Q: A phenylalanine sits on a short helix in this site, with a proline and a lysine nearby. What protein does it belong to?

A: A CPCC family cysteine-rich protein from Enterobacterales, or possibly one domain of it. The binder is an antibody Fv. The structures and effects described here come from a structural model, so they are plausible but untested predictions.

Q: These are the sequences, numbered sequentially along each chain rather than by an antibody scheme.

Target: MVIFFYIILKVILWVSNPKMVHQERCLNQLTRWTTGMINNLYPCPCCGKLVFESLGEHDICRNCNWEDDPFQYKNPDRKGGANRMSLNEAREAYQQDKAVI

Starting design: VH: QVQLQQSGAELMKPGASVKISCKSTGYTFTIYAIEWIKQRPGHGLEWIGEIDPGNGETNYNEKFKGKATFTADTSSNTAYMQLSSLTFEDSAVYYCARRLSRNTGDLAAYWGQGTSVTVSS VL: DIVMTQSPSSLSASLGGRVTITCKASQDIDGRLGWYQHRPGKGPRLLIHYAEFLAPGIPSRFSGGGSGRDYSFNISNLEPEDIATYYCLQFYGPATFGGGTKLEIK

This is the structural model for those sequences.
């Protein structure tokens, strides 16, 4: 009960004062945990869609075109990996219905 | 499964030309560059250049301009390197490789088995 | 051209052991470094990219690190298939390789 209340309180605080980065981070964690148990599919770091059989293998997301580069995953503000954009730039572009390159 | 299969060993005379093939399977051929690398005994590995099979664009190491010529055939998923005016210094093992990512500045990740070229009188 | 100084040029180690190989670049290469395994009769195999990240399908007993000009590569729990020559490669500028390290298992 205490853990359940704590989780609910965190979700309420997140929704009440959300930043795009915080919302996305929370959603990614929840999606990762549930997906890992059901289908062994992992969310794309950029769009969150359940598309990858494993992370960090340079697979290309069929939904948003992000190439899953573990260097850019660990360094989300870094350009010059497998993708022209940084991960954070790509997340913002996706949310604005702009191309991820 | 990404695989690059190269043509067999070549024994050549000085002044001749040779064409090495590199057949790709297991991925979409046109979205990754194919790179070519030279290995002479005792001299390590040397980058020759690359070709983008999607548009035919090439980039050569200055040391190999005029020596190497790259082409690609998208109907057979095969890249080619021609070496012209062979000398004894061209005796080496030659590799083709696919880049890890779509980015033009990234590493060669998947390599062919190598093609030995021997130039002798 | 960026010169990669790789050391040692050869080494010998026991099965199950651990080895360390280093590369020093002639300038800061911002972590743009790969490590390759080259077994006789086979094509080179990418092990590590961006100094520390495992390439697809590479087991975690391989590792790398470093920054700036100074980089290291480690193999733990050595296996017979690890007998090979290992190379670093910088890709900050036009690609250049280290001189290689020949690993033997005694």
């Amino acid at each position: 009960m205490v853990i359940f209340f704590y989780i609910i309180l965190k979700v309420i605080l997140w929704v009440s004062n959300p930043k795009m980065v915080h919302q996305e981070r929370c959603l990614n964690q929840l999606t990762r945990w549930t997906t890992g148990m059901i289908n062994n599919l992992y969310p794309c770091p950029c769009c969150g869609k359940l598309v990858f059989e494993s992370l960090g293998e340079h697979d290309i997301c069929r939904n948003c075109n992000w190439e899953d580069d573990p260097f850019q995953y660990k360094n989300p503000d870094r350009k010059g990996g497998a993708n022209r954009m940084s991960l954070n730039e790509a997340r913002e572009a996706y949310q604005q219905d702009k191309a991820v390159i | 499964q990404v695989q690059l299969q190269q043509s067999g060993a070549e024994l050549m005379k000085p002044g001749a030309s040779v064409k090495i093939s590199c057949k790709s399977t297991g991925y979409t051929f046109t979205i990754y560059a194919i790179e070519w690398i030279k290995q002479r005994p005792g001299h390590g590995l040397e980058w020759i250049g690359e070709i983008d099979p999607g548009n035919g664009e090439t980039n050569y190491n200055e040391k190999f301009k005029g020596k190497a010529t790259f082409t690609a055939d998208t109907s057979s998923n095969t890249a080619y390197m021609q070496l012209s005016s062979l000398t004894f210094e061209d005796s080496a093992v030659y590799y083709c490789a696919r880049r890890l990512s779509r980015n033009t500045g990234d590493l060669a990740a998947y390599w062919g088995q190598g093609t030995s070229v021997t130039v002798s009188s | 051209d960026i010169v990669m100084t790789q050391s040692p040029s050869s080494l010998s180690a026991s099965l199950g052991g651990r080895v360390t190989i280093t590369c020093k670049a002639s300038q800061d290469i911002d972590g743009r470094l790969g490590w390759y395994q080259h077994r006789p009769g086979k094509g080179p195999r990418l092990l590590i990219h961006y100094a520390e990240f495992l390439a697809p399908g590479i087991p975690s007993r391989f590792s790398g690190g470093g920054s700036g000009r100074d980089y290291s590569f480690n193999i733990s729990n050595l296996e017979p298939e690890d007998i090979a020559t290992y190379y670093c490669l910088q890709f900050y500028g036009p690609a250049t390789f280290g001189g290689g390290t020949k690993l033997e298992i005694k």

Each mutant is compared with the template, the best design so far. Light Phe53, in CDR-L2, rests against the target's helix at Pro70, Phe71 and Lys74. What does Phe53Asp do?

A: The mutant is predicted to bind far more weakly, and no reliable binding arrangement emerges. A short, charged side chain is probably poor cover for this largely nonpolar patch.

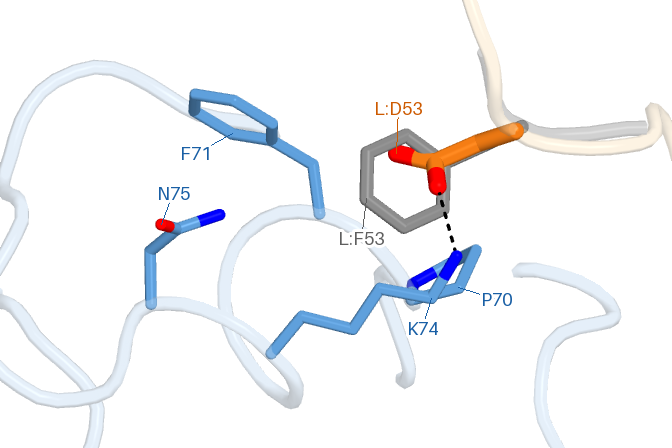
Light Phe53Asp by target Pro70, Phe71, Lys74 and Asn75, with the old side chain gray, the new one orange and target residues blue. The close-ups each come from a single predicted structure, whose polar contacts are dashed; the text follows the consensus of the predictions, so the two can differ.

Q: Next door, light Glu52 forms a salt bridge with the target's Lys74. What about Glu52Tyr?

A: Predicted binding is weaker. Tyrosine finds no lasting partner, and light His49 loses touch with the target's Pro70. The missing charge pair is the likely cost.

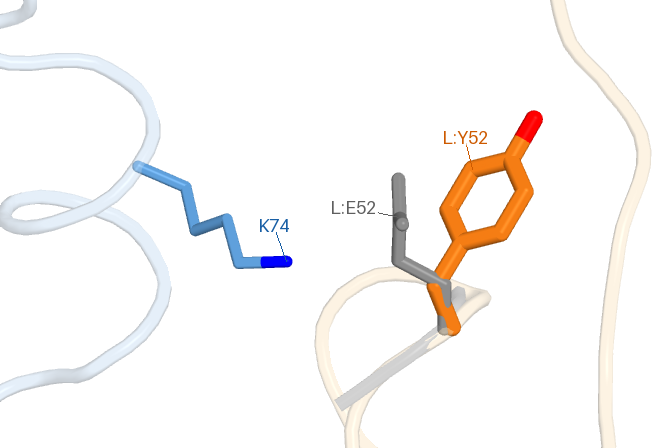
Light Glu52Tyr beside target Lys74.

Q: Light Pro56, also in CDR-L2, lies against the target's Glu57. And Pro56Thr?

A: It is predicted to bind more weakly. Threonine keeps that contact and adds a hydrogen bond to Glu57, but light His49 leaves the target's Pro70 and light Tyr50 loses its bond to the target's Gly80 backbone. Proline's rigidity may help position those neighbors.

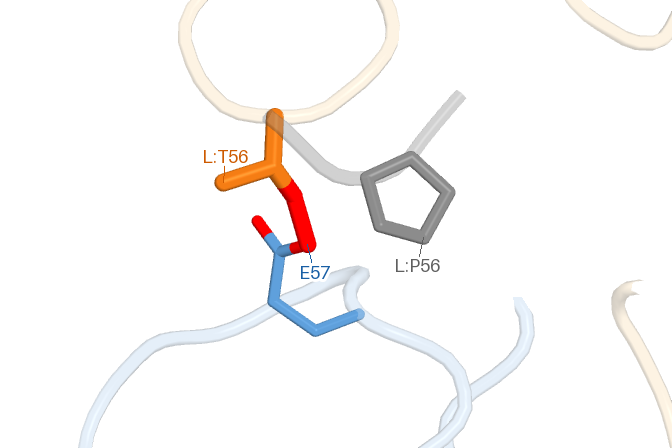
Light Pro56Thr beside target Glu57.

Q: Heavy Arg102, in CDR-H3, packs against the target's Ile60, hydrogen-bonds to Asn65, and holds Glu67 by a salt bridge and a backbone hydrogen bond. How does Arg102Thr fare?

A: Much weaker binding is predicted, with no convincing placement on the target. Threonine presumably lacks both the reach and the charge to serve these strand residues.

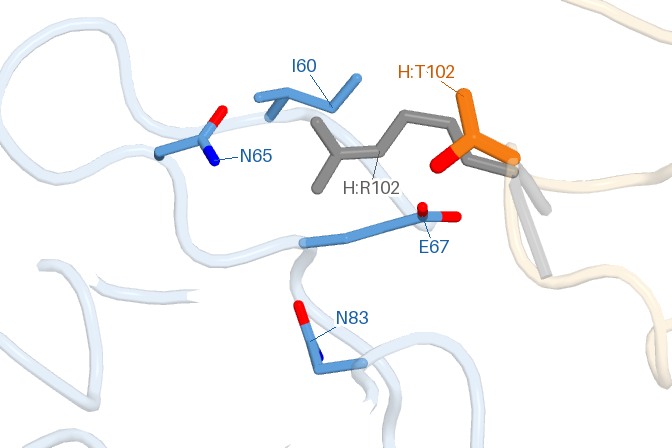
Heavy Arg102Thr, laid onto the template's pose, with target Ile60, Asn65, Glu67 and Asn83.

Q: What if light Phe53, on the target's Pro70, Phe71 and Lys74, takes a different ring, as in Phe53His?

A: This mutant is expected to bind far more weakly, and its position is uncertain. Histidine is smaller and more polar, so being aromatic does not seem to be enough.

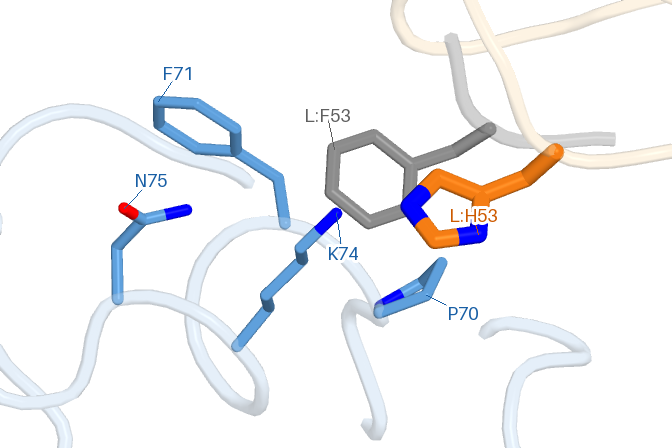
Light Phe53His by target Pro70, Phe71, Lys74 and Asn75.

Q: In CDR-H3, heavy Leu100 leans on the target's His58, while heavy Arg102 engages Ile60, Asn65 and Glu67. What comes of Leu100Met with Arg102His?

A: Predicted binding falls steeply, leaving no trustworthy complex to inspect. Losing arginine's network is a plausible cause, but this pair cannot separate the edits.

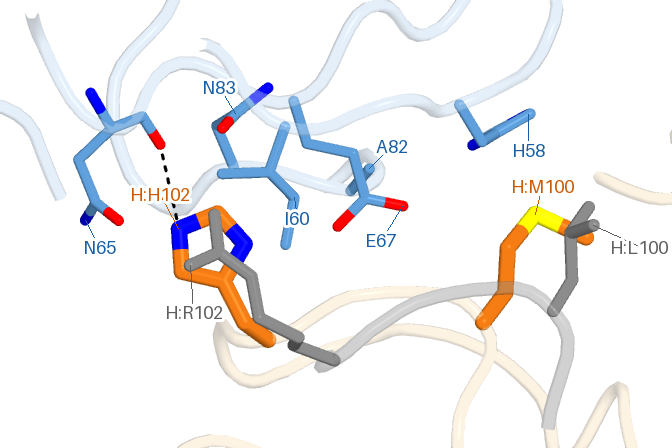
Heavy Leu100Met and Arg102His with target His58, Ile60, Asn65, Glu67, Ala82 and Asn83.

Q: Heavy Asp106, further along CDR-H3, has no stable contact with the target. What does Asp106Glu change?

A: The mutant is predicted to bind more tightly and becomes the template. Glutamate reaches the target's Gly81. Light Tyr50 now packs and hydrogen-bonds there too, and the backbone of light Asp30 bonds to the target's Arg78. Light Arg32 gives up its bond to the target's Gly80, and light His49 leaves His58 and Pro70. The extra methylene may let both chains settle around this loop.

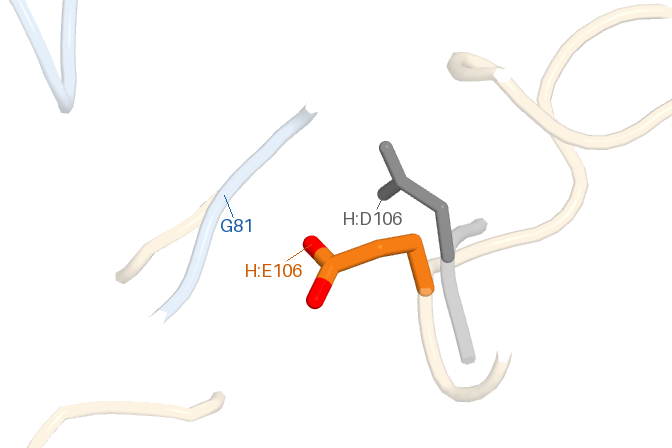
Heavy Asp106Glu beside target Gly81.

Q: Heavy Asn103 hydrogen-bonds to the target's Gly81 backbone and packs against Ala82. Light Gly31, in CDR-L1, has no regular partner. What about heavy Asn103Phe with light Gly31Leu?

A: Together they are predicted to bind more weakly. The phenylalanine lies against the target's Arg84 instead, and the leucine only grazes Phe71 and Arg78. Heavy Glu106 and light Tyr50 lose their respective packing and hydrogen bond at Gly81. A loosened grip on that loop may explain it, though either edit could be responsible.

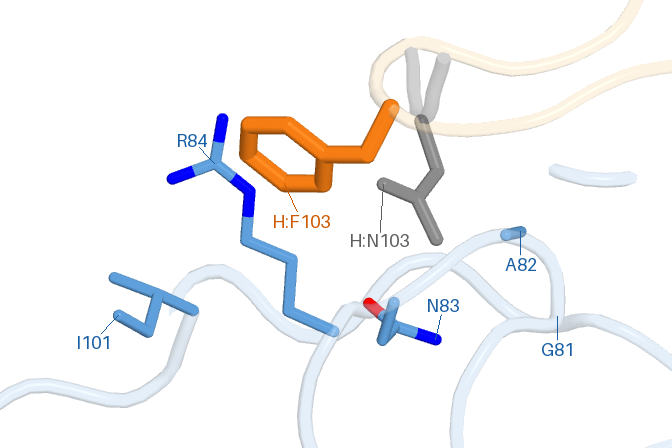
Heavy Asn103Phe with target Gly81, Ala82, Asn83, Arg84 and Ile101.

Q: Light Glu52 still pairs with the target's Lys74. How does Glu52Tyr behave on this template?

A: Here it is predicted to bind far more weakly. Tyrosine again gains nothing steady, while light Tyr50 loses the target's Gly81 and light Asp30 loses its backbone bond to Arg78. The salt bridge may help align the light chain.

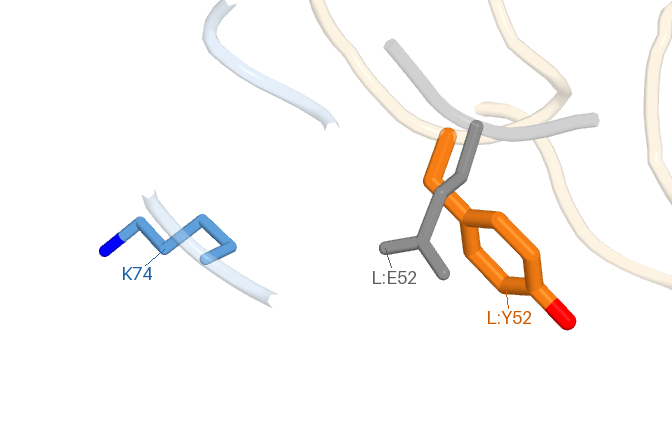
Light Glu52Tyr near target Lys74.

Q: And heavy Arg102His alone, replacing the residue that spans the target's Ile60, Asn65 and Glu67?

A: The prediction is for much weaker binding. Histidine still touches Ile60 and hydrogen-bonds to Glu67, but the salt bridge and the bonds to Asn65 disappear. A shorter, mostly neutral side chain apparently does only part of the job.

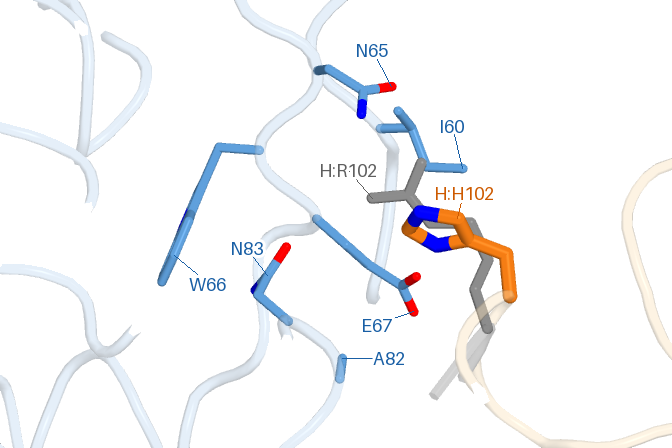
Heavy Arg102His with target Ile60, Asn65, Trp66, Glu67, Ala82 and Asn83.

Q: Heavy Glu106 rests on the target's Gly81. What happens with Glu106Ser?

A: That mutant is expected to bind more weakly. Serine makes no lasting contact, light Tyr50's hydrogen bond slips back to the target's Gly80, and light Asp30's backbone lets go of Arg78. Since aspartate also falls short, length seems to matter here.

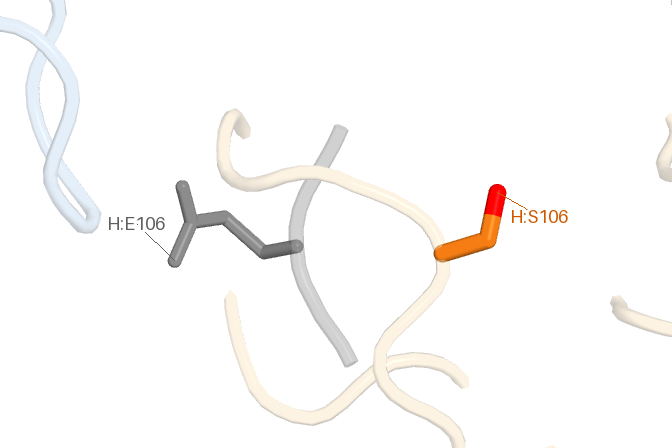
Heavy Glu106Ser, with the old binder laid onto the new pose and no target residue close enough to draw.

Q: Heavy Tyr32, in CDR-H1, only brushes the target's His58, Ile60 and Glu67. Heavy Thr104, in CDR-H3, has no consistent contact. What do Tyr32Trp and Thr104Gln do together?

A: Tighter binding is predicted, so both join the template. Tryptophan packs against Ile60, and heavy Asn103 gains a backbone-to-backbone hydrogen bond with the target's Ala82. Glutamine has no steady partner. The larger ring may fill the space better, but neither edit is isolated.

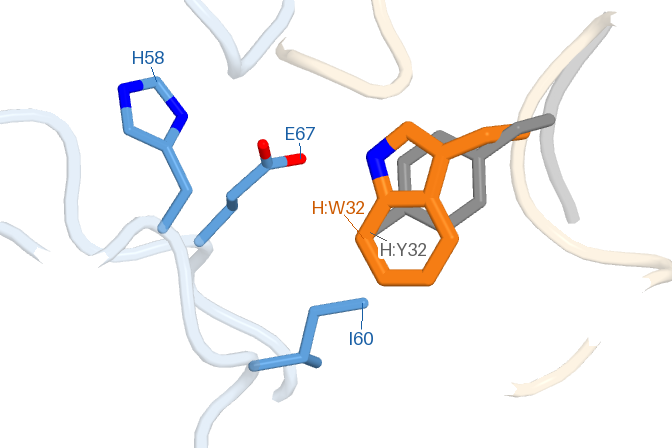
Heavy Tyr32Trp with target His58, Ile60 and Glu67.

Q: Light Phe53 covers the target's Pro70, Phe71 and Lys74. How does Phe53Leu compare?

A: It is predicted to bind far more weakly. Leucine keeps Pro70 and Phe71 but misses Lys74. The heavy chain's contacts also shift, with Asn103 and Glu106 losing the target's Gly81. Hydrophobicity alone seems insufficient without a broad, flat ring.

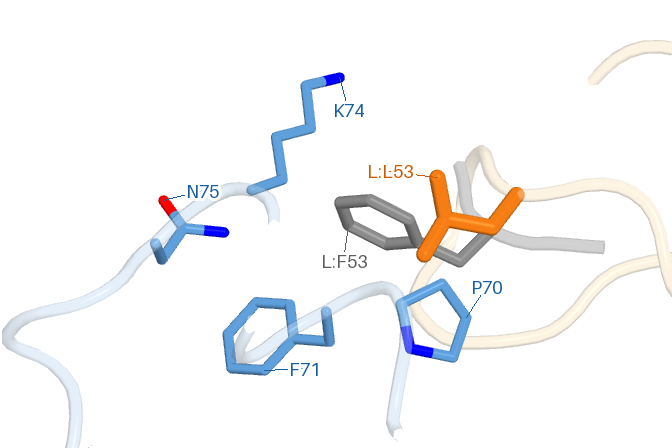
Light Phe53Leu by target Pro70, Phe71, Lys74 and Asn75.

Q: Heavy Ser101, in CDR-H3, sits against the target's Ala82. What does Ser101Gly bring?

A: Modelled binding tightens, and the edit is carried forward. Glycine only skims the target's His58, Glu67 and Ala82, but heavy Trp32 now packs and hydrogen-bonds with Glu67, and heavy Leu100's backbone bonds to His58. Light Tyr50 loses its packing on the target's Gly81. Removing the side chain probably gives the neighbors room or backbone freedom to approach.

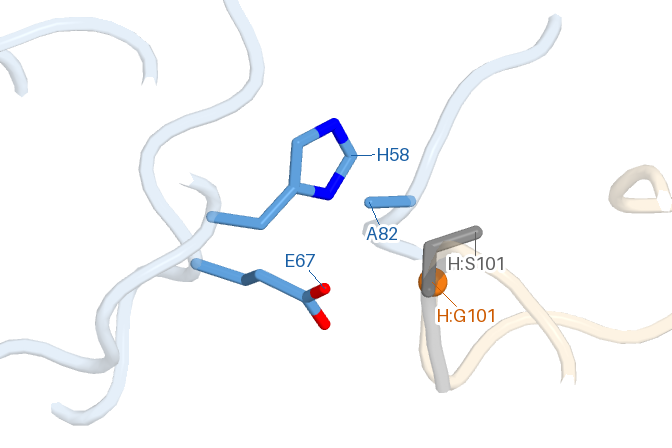
Heavy Ser101Gly with target His58, Glu67 and Ala82.

Q: Light Tyr50, in CDR-L2, contacts the target's Phe71 and hydrogen-bonds to the Gly81 backbone. And Tyr50Leu?

A: The mutant is predicted to bind more weakly. Leucine retains Phe71 but has no hydroxyl for Gly81. Light Arg32 picks up the target's Gly80, while heavy Leu100 and light Asp30 lose their backbone bonds. Tyrosine likely helps by linking the target's helix and loop.

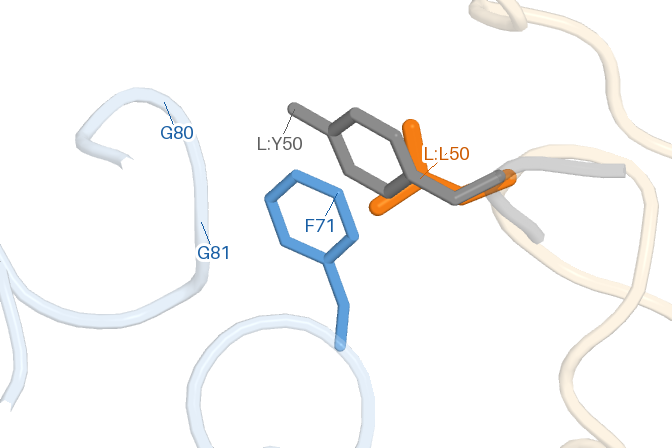
Light Tyr50Leu with target Phe71, Gly80 and Gly81.

Q: Heavy Arg102 now bonds to the target's Asn83 as well as engaging Ile60, Asn65 and Glu67. What about Arg102Val?

A: Computed binding is far weaker, and no dependable pose remains. Valine offers neither charge nor side-chain hydrogen bonds, which this polar spot appears to need.

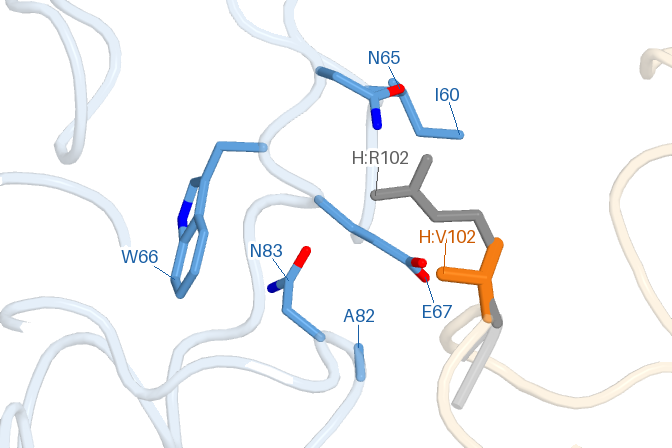
Heavy Arg102Val, laid onto the template's pose, with target Ile60, Asn65, Trp66, Glu67, Ala82 and Asn83.

Q: Light Gly31 still has no regular partner. What does Gly31Leu do alone?

A: Predicted binding is essentially unchanged, and the template stays. Leucine merely brushes the target's Arg78. This points to heavy Asn103Phe as the problem in the earlier pair, although the template differs.

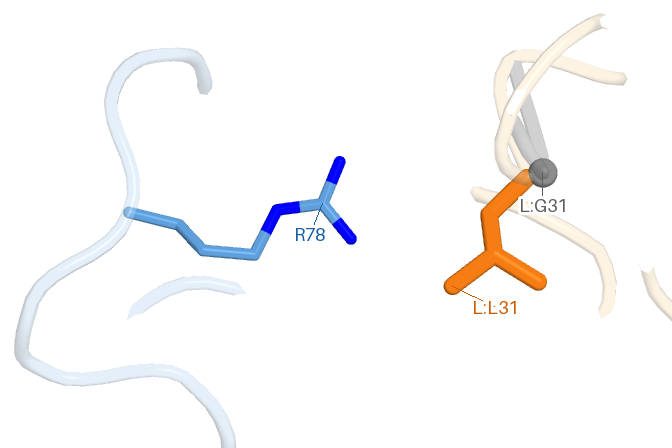
Light Gly31Leu beside target Arg78.

Q: Light Arg32, in CDR-L1, sits near the like charge of the target's Arg78, and light Phe53 covers Pro70, Phe71 and Lys74. What follows from Arg32His with Phe53Tyr?

A: The pair is predicted to bind about as tightly as the template and is not kept. Histidine hardly touches Arg78. Tyrosine preserves the helix packing and hydrogen-bonds to the target's Asn75, but light Tyr50 loses its bond to Gly81. Gains and losses may cancel, and each edit's share is unknown.

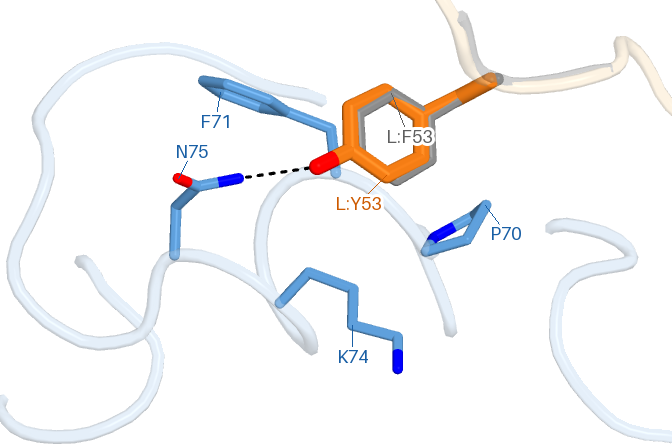
Light Phe53Tyr by target Pro70, Phe71, Lys74 and Asn75.

Q: Which design is best overall?

A: The one carrying heavy Tyr32Trp, Ser101Gly, Thr104Gln and Asp106Glu, with the light chain unchanged. It is predicted to bind far more tightly than the start, and its interface is modelled with confidence.

Final design: VH: QVQLQQSGAELMKPGASVKISCKSTGYTFTIWAIEWIKQRPGHGLEWIGEIDPGNGETNYNEKFKGKATFTADTSSNTAYMQLSSLTFEDSAVYYCARRLGRNQGELAAYWGQGTSVTVSS VL: DIVMTQSPSSLSASLGGRVTITCKASQDIDGRLGWYQHRPGKGPRLLIHYAEFLAPGIPSRFSGGGSGRDYSFNISNLEPEDIATYYCLQFYGPATFGGGTKLEIK

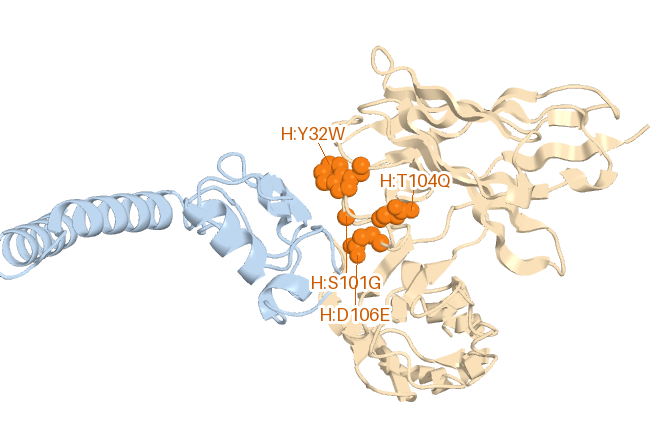
The whole final complex, with the target pale blue, the binder pale orange and side chains that differ from the start as orange spheres.

Q: So what does this target want from a binder?

A: At the target's Ile60, Asn65 and Glu67, the predictions favor the long, positive arginine at heavy 102. Beside it they favor glycine at heavy 101 and tryptophan at heavy 32, the latter introduced only alongside heavy Gln104.

On the helix, they favor a six-membered aromatic ring at light 53: phenylalanine, or possibly tyrosine. Light Glu52 is preferred near the target's Lys74, though its salt bridge is not among the final model's contacts, and light Pro56 suits the edge by Glu57.

The target's Gly81 and Ala82 loop seems to want backbone hydrogen bonds from light Tyr50 and heavy Asn103, plus glutamate's reach at heavy 106, even with the target's Asp69 nearby.

The predictions argue against shorter or neutral residues at heavy 102, smaller or nonaromatic ones at light 53, and trading polar contacts for bulk. An added hydrogen bond, as with light Pro56Thr, can also come with losses nearby that outweigh it.